Antibody Fv variants against a YCII-related domain-containing protein

Target sequence: MEYYILKYKPISTYLEERGKYRNEHLKLAEIAAEDGSLVLGGAMEDPADEALLVFRAESKEAVKSFAENDPYVQNGLIEKWEVRKWNVVIGSCFDG

Starting Fv (heavy chain H: and light chain L:, each numbered sequentially; target residues take no prefix): VH: EVTLKESGPALVKPTQTLTLTCTFSGFSLSTDRGKFGWIRQPPGKALEWLANIYRNDNKRYNPSLKNRLTISKDTSKNQVVLTMTNMDPVDTATYYCARSHFQAPSVWGQGTMVTVSS VL: DIQMTQSPSSLSASVGDRVTITCLASEDVFNFLAWYQQKPGKAPKLLIYAAHVLKSGVPSRFSGSGSGTDYTLTISSLQPEDFATYYCQQGGLYSSTFGGGTKVEIK

Backbone model:
Amino acid sequence: MEYYILKYKPISTYLEERGKYRNEHLKLAEIAAEDGSLVLGGAMEDPADEALLVFRAESKEAVKSFAENDPYVQNGLIEKWEVRKWNVVIGSCFDG
Amino acid sequence: EVTLKESGPALVKPTQTLTLTCTFSGFSLSTDRGKFGWIRQPPGKALEWLANIYRNDNKRYNPSLKNRLTISKDTSKNQVVLTMTNMDPVDTATYYCARSHFQAPSVWGQGTMVTVSS
Amino acid sequence: DIQMTQSPSSLSASVGDRVTITCLASEDVFNFLAWYQQKPGKAPKLLIYAAHVLKSGVPSRFSGSGSGTDYTLTISSLQPEDFATYYCQQGGLYSSTFGGGTKVEIK
């Protein structure tokens, strides 16, 4: 198991448009968090122009699958998304 | 390497309570964020999910069996425990424990056969 | 509770055949859909999770597809070691549900 960061770059109208998809997006995220796969997820504030989702996963492919199934991505609310492996060396959530 | 091993009685009489233990190696339940569960399979029949337990000690049970099932963790022994009350011959099955990844049971124990008969 | 309908319940096939197995969920499972292979006397082995992600070490002849409520496992060219029973499984927030299984037998 490795750590990965999924970064979202929302479109400029994201806050106005997300309401239709927010319940299903949060449901997807909650399901992934339930078994510890999604460790932390959140959007920046002022402005909400990036979101970071931290995963613990077997591979980058599992994290990409999450993004591809996200209604925010499927409905064009995310301008760009990227998955990168994160070499975690320290943190209160880190088991070594 | 994460491994799981089920243990418990091979034979149980009708009406008795079954207690099964899943012992983990290669990680600690006190720090693991994982989801753990129990699944059974009667001889020649399909897999049937029984219960899940989470890091935050939340629990979920198969609705058709929920009044008979209790799942718990014993972090001091690195174990997950399943208790099933009022056993009946139809509960004869192989019982598996498993650890999930992206909501899929991915690491399975070998299973333990439990026979319920007089 | 989510119901999983798997079909067919059994099929006969020859080595080299393309095999498809379908799984229908009673509601959207958000691609938290997995496929397992099980041989007699053995624990199930995870093949595919997140609808289409191959488990590490699983041969590329196995693939998963679908979304929403409709999912498919494909074996592109059946090998002798692939004769087994296959199960789909969903892992929603409130339950984990398996399909009824598909027994793949030698024709």

All structures and binding effects here are computational predictions, not measurements.

1. H:His101, in CDR-H3, rests on target Met1 and Ala57 and hydrogen-bonds to the Glu58 backbone, while the backbone of L:Ala50, in CDR-L2, bonds to Ser65. What does H:His101→Phe + L:Ala50→Ser do to binding? Prediction: It leaves binding essentially unchanged. H:Phe101 keeps only Met1, and L:Ser50 retains the backbone bond. Gains elsewhere, including a hydrogen bond from L:His52 to Ser65, may offset the losses. The starting Fv remains the parent sequence.

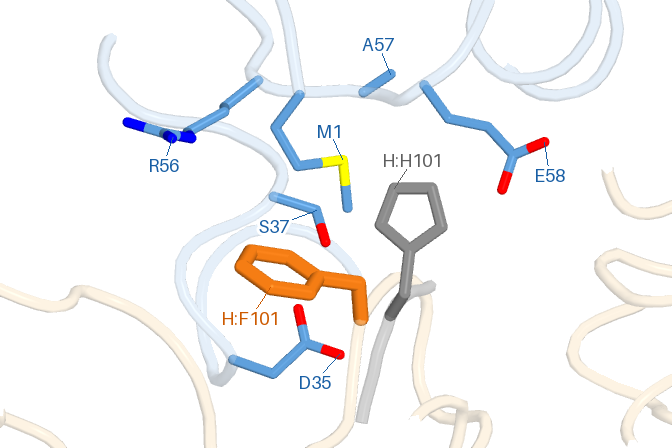
H:His101→Phe near target Met1, Ala57 and Glu58, with the old side chain gray, the new one orange and target residues blue. These views use one predicted model apiece and draw its polar contacts as dashes; only those that persist from model to model count as bonds in the text.

2. H:Gly34, in CDR-H1, grazes Asp35, and L:Leu93, in CDR-L3, lies against helical Glu30, Ile31 and Glu34. Is H:Gly34→Leu + L:Leu93→Ile affinity-enhancing, affinity-reducing or neutral? Prediction: Neutral, so neither mutation is kept. L:Ile93 covers the same patch, and H:Leu34 only brushes Met1, Asp35 and Gly36, probably burying little extra surface.

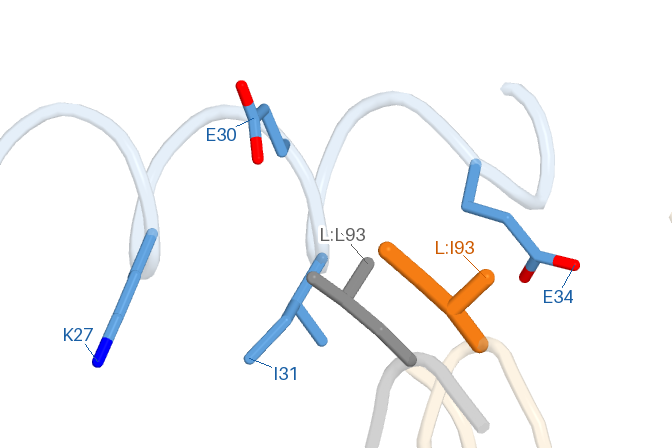
L:Leu93→Ile beside target Glu30, Ile31 and Glu34.

3. H:Arg33, in CDR-H1, touches Cys93. H:Phe102, in CDR-H3, nestles among Ser37, Phe55, Ala57 and Ala62, its backbone bonding to Asp35 and Ser37. Does H:Arg33→Met + H:Phe102→Tyr improve or worsen binding? Prediction: It worsens it greatly, and the pair is dropped. No reliable bound arrangement emerges. The added hydroxyl may suit the largely nonpolar pocket poorly, but either mutation could be responsible.

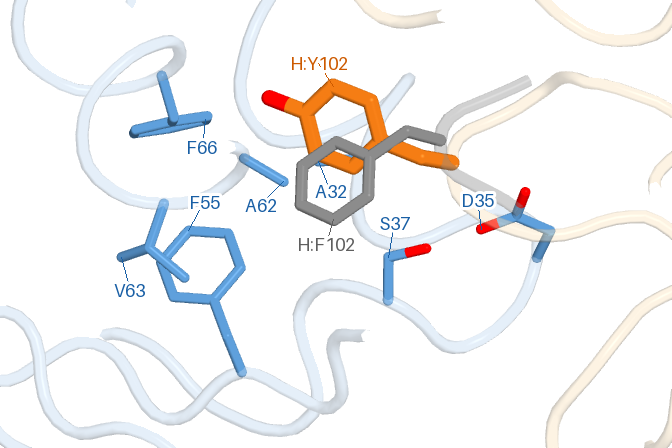
H:Phe102→Tyr among target Ser37, Phe55, Ala62 and Val63.

4. L:Val53, in CDR-L2, sits against helical Glu61 and Ala62, and H:Arg33 meets Cys93. Should H:Arg33→His + L:Val53→Tyr be considered a gain-of-binding variant? Prediction: No, it loses much of its binding and is discarded. The Fv cannot be placed with confidence. Tyrosine might crowd the helix, or the arginine might matter; the effects are not separated.

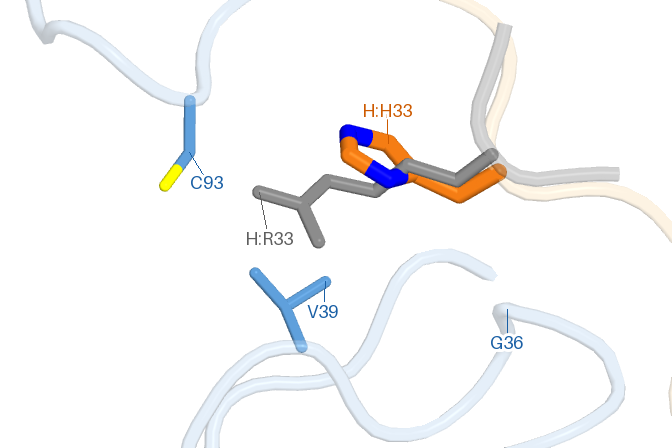
H:Arg33→His near target Gly36, Val39 and Cys93.

5. L:Phe30, in CDR-L1, leans on Lys27 and Ile31 and bonds through its backbone to Asn69. L:Gly91, in CDR-L3, just reaches Ile31. Does L:Phe30→Met + L:Gly91→Asp outperform the parent sequence? Prediction: No, it underperforms badly and is not kept. Its position on the target is uncertain. A carboxylate beside nonpolar Ile31 is a plausible cost, though it is not tested alone.

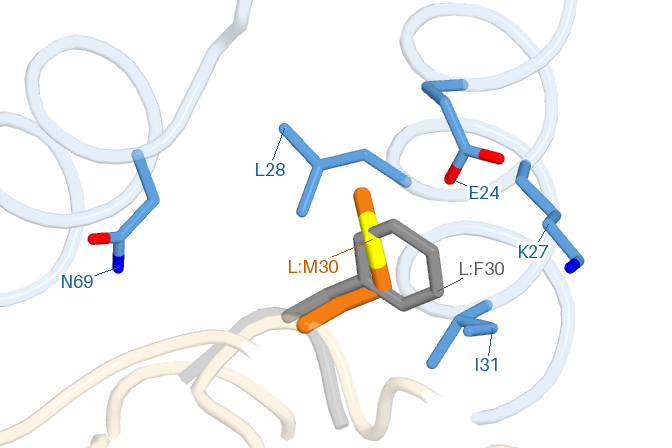
L:Phe30→Met beside target Lys27, Ile31 and Asn69.

6. H:Phe102 occupies the pocket lined by Phe55, Ala57 and Ala62. Would the Fv bind better or worse after H:Phe102→Gln? Prediction: Far worse, apparently, so phenylalanine stays. This mutation alone leaves no dependable model of the complex, suggesting that a flexible polar amide cannot replace the ring as a hydrophobic anchor.

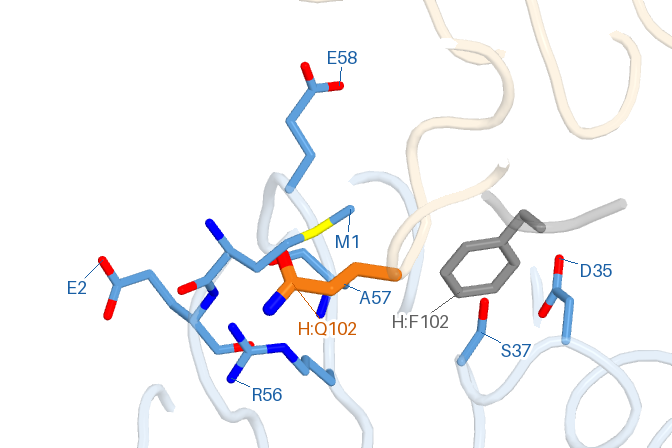
H:Phe102→Gln, overlaid on the parent's pose, near target Asp35, Ser37 and Ala57.

7. The L:Phe30 ring lies on helical Lys27 and Ile31. What does L:Phe30→Arg do to binding? Prediction: It enhances binding, and this variant becomes the parent sequence. Arginine forms a salt bridge with Glu24, contacts Leu28 and preserves the backbone bond to Asn69. The new charge pair probably outweighs the nearness of positive Lys27 and the loss of polar links elsewhere, including those from H:Lys35 and H:Tyr54 to Glu34.

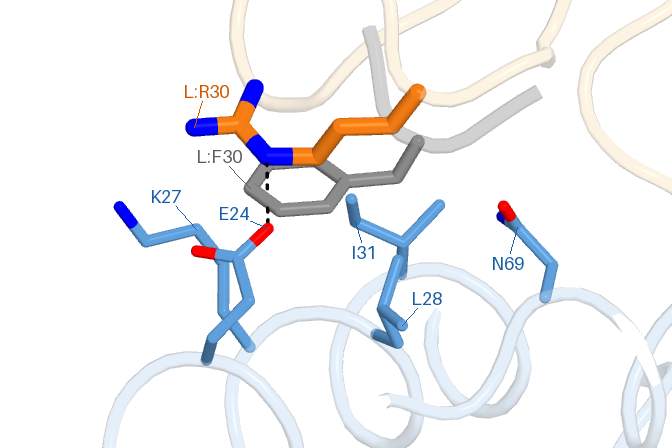
L:Phe30→Arg with target Glu24, Lys27, Leu28 and Asn69.

8. H:His101 now contacts Met1, Ser37 and Ala57, hydrogen-bonding to Ser37 and the Arg56 backbone. Is H:His101→Glu affinity-enhancing, affinity-reducing or neutral? Prediction: Neutral, and histidine stays. Glutamate keeps Met1 but gives up both bonds and approaches the like-charged Glu58, which suggests that those bonds contribute little overall.

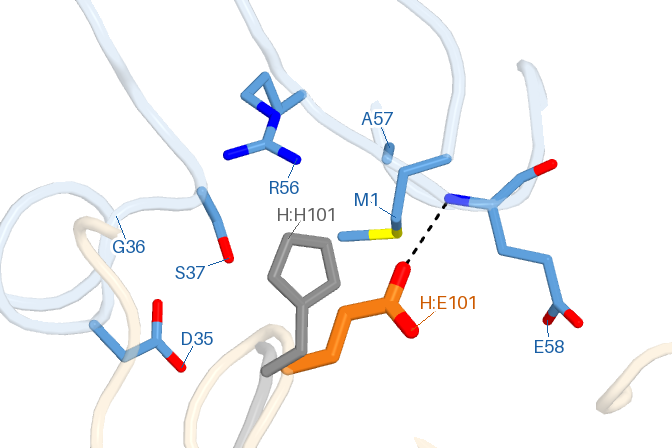
H:His101→Glu near target Met1, Ser37, Arg56 and Glu58.

9. L:Lys55, in CDR-L2, forms a salt bridge with Glu58, while H:His101 bonds to Ser37 and Arg56. Does H:His101→Glu + L:Lys55→Arg improve or worsen binding? Prediction: Neither; it looks neutral, and the parent sequence stands. L:Arg55 makes no lasting contact. H:Glu101 touches Met1 and Glu58, bonding to the latter's backbone despite their matching charges. The lysine's salt bridge seems dispensable here.

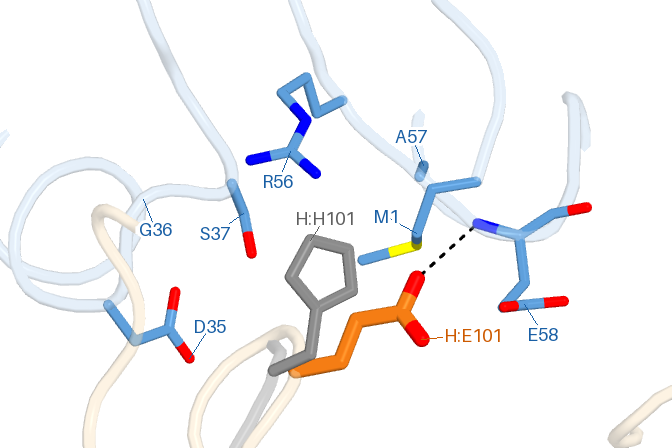
H:His101→Glu beside target Met1, Ala57 and Glu58.

10. H:Asn58, in CDR-H2, has no consistent partner, and L:Phe32, in CDR-L1, covers Leu28 and Ile31. Should H:Asn58→Arg + L:Phe32→Leu be considered a gain-of-binding variant? Prediction: Yes, it gains binding, and both mutations enter the parent sequence. H:Arg58 forms salt bridges with Glu30 and Glu34, while L:Leu32 retains only Ile31. A long cation reaching this acidic helix face is a likely benefit, although neither mutation is tested separately.

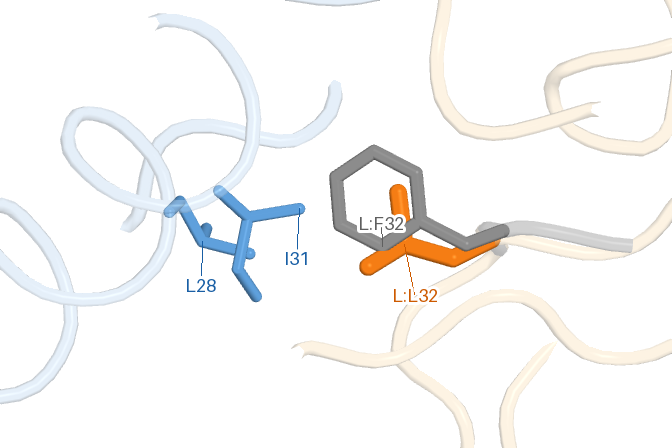
L:Phe32→Leu beside target Leu28 and Ile31.

11. H:Tyr54, in CDR-H2, rests on Glu34, and L:Val53 on Glu61 and Ala62. Does H:Tyr54→His + L:Val53→Gln outperform the parent sequence? Prediction: No, it underperforms by a wide margin and is set aside. H:His54 still meets Glu34, L:Gln53 contacts Ala62 and Ser65, and CDR-H3 gains hydrogen bonds to Ser37. These contacts do not explain so large a drop.

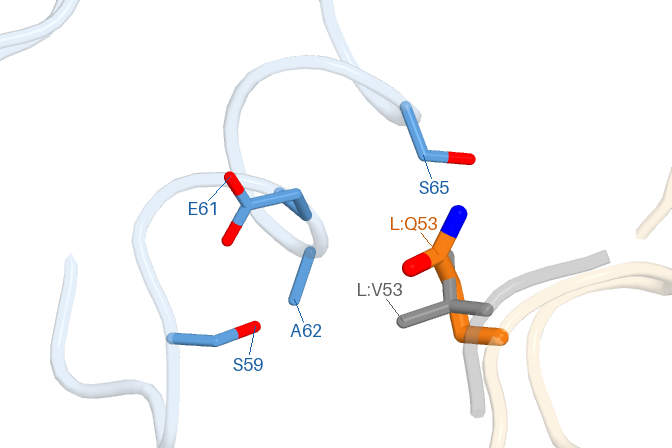
L:Val53→Gln near target Glu61, Ala62 and Ser65.

12. H:His101 touches Met1, Ser37 and Arg56, bonding to the Arg56 backbone, and L:Leu93 touches Ile31. Would the Fv bind better or worse after H:His101→Lys + L:Leu93→Ile? Prediction: Much worse, so neither is retained. No convincing binding mode appears. Because isoleucine is tolerated in variant 2, albeit in an earlier parent, suspicion falls on lysine's positive charge near Arg56.

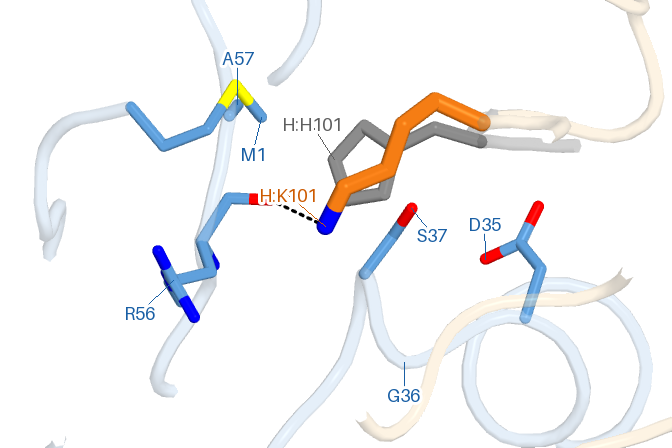
H:His101→Lys with target Met1, Ser37 and Arg56.

13. H:Gly34 skims Glu34 and Asp35, and H:Ser100, in CDR-H3, lightly contacts Asp35. What does H:Gly34→Arg + H:Ser100→Arg do to binding? Prediction: It impairs binding severely, and the parent sequence is kept. The complex has no well-defined geometry. Despite the acidic neighbors, arginines replacing such small residues may crowd the interface or distort the loops.

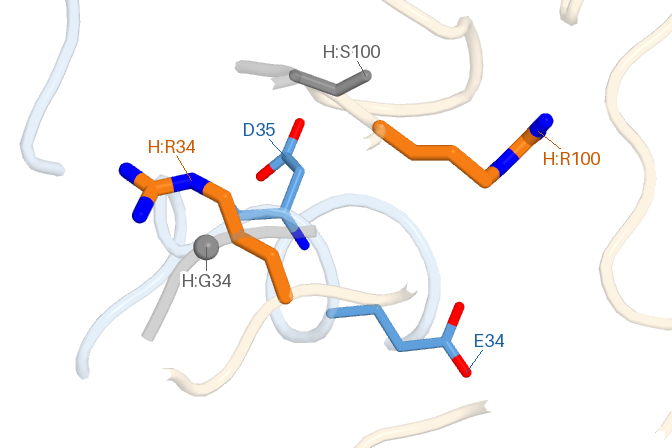
H:Gly34→Arg + H:Ser100→Arg near target Glu34 and Asp35.

14. In CDR-H2, H:Tyr54 lies against Glu34 and H:Arg55 bonds to the Ala33 backbone. Is H:Tyr54→Asn + H:Arg55→Trp affinity-enhancing, affinity-reducing or neutral? Prediction: Affinity-enhancing, and both are carried forward. H:Asn54 hydrogen-bonds to the backbone of Glu34, and H:Trp55 to those of Ala33 and Glu34. H:Arg60 also gains a salt bridge with Glu34, and H:Thr31 a bond to Asp95. Together, the amide and indole may satisfy exposed carbonyls at the helix end.

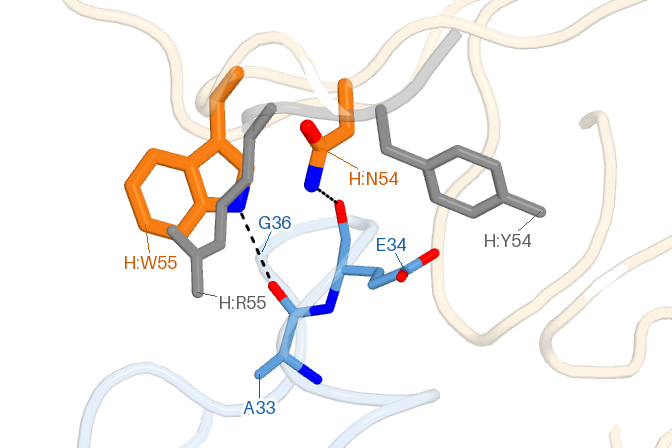
H:Tyr54→Asn + H:Arg55→Trp with target Ala33, Glu34 and Gly36.

15. H:Lys35, in CDR-H1, sits against Asp35. Does H:Lys35→Asn improve or worsen binding? Prediction: Neither; it looks neutral, and lysine stays. Asparagine maintains the contact, and since lysine has no salt bridge to the target in this parent, removing its charge probably costs little.

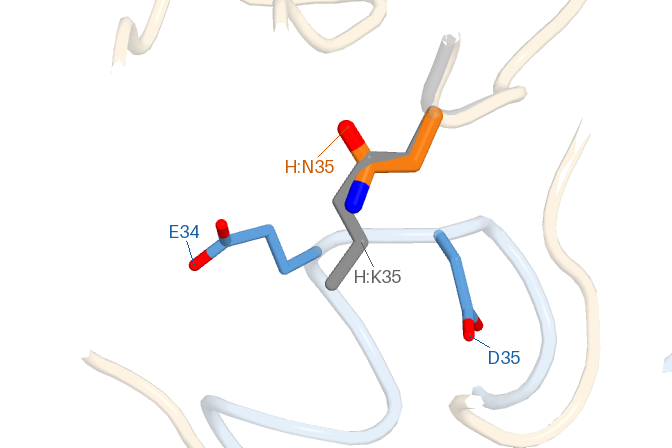
H:Lys35→Asn beside target Glu34 and Asp35.

The best design is variant 14, predicted to bind far better than the start, with a confidently modelled interface. It carries H:Tyr54→Asn + H:Arg55→Trp + H:Asn58→Arg + L:Phe30→Arg + L:Phe32→Leu.

Final sequence: VH: EVTLKESGPALVKPTQTLTLTCTFSGFSLSTDRGKFGWIRQPPGKALEWLANINWNDRKRYNPSLKNRLTISKDTSKNQVVLTMTNMDPVDTATYYCARSHFQAPSVWGQGTMVTVSS VL: DIQMTQSPSSLSASVGDRVTITCLASEDVRNLLAWYQQKPGKAPKLLIYAAHVLKSGVPSRFSGSGSGTDYTLTISSLQPEDFATYYCQQGGLYSSTFGGGTKVEIK

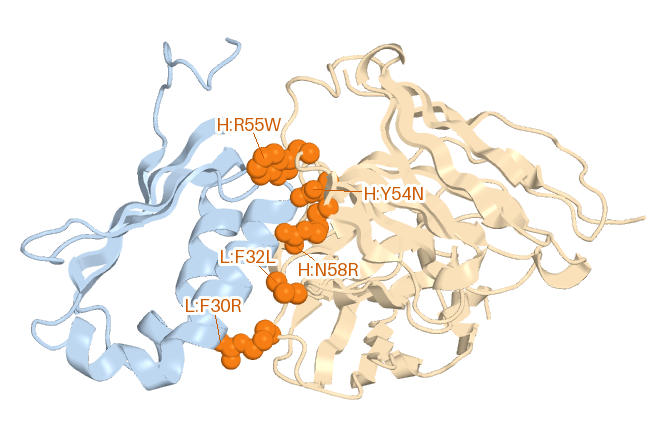
The final complex, with the target pale blue, the binder pale orange and side chains that differ from the start as orange spheres.

For this target, the predictions favor a hydrophobic anchor supported by complementary charges. H:Phe102 fills the pocket of Phe55, Ala57, Ala62 and Val63, while L:Arg30 pairs with Glu24, H:Arg58 with Glu30 and Glu34, and H:Arg60 with Glu34. They also favor hydrogen-bond donors at H:54 and H:55 facing the Ala33 and Glu34 backbone, and nonpolar side chains at L:32 and L:93 over Ile31. H:101 accepts histidine, phenylalanine or glutamate, and H:35 needs no charge.

The clearest thing to avoid is trading H:Phe102 for a polar residue such as glutamine. With less certainty, because the evidence comes from paired mutations, the predictions also disfavor replacing H:Arg33 or L:Val53, putting lysine at H:101, and introducing larger charged residues at H:Gly34, H:Ser100 or L:Gly91.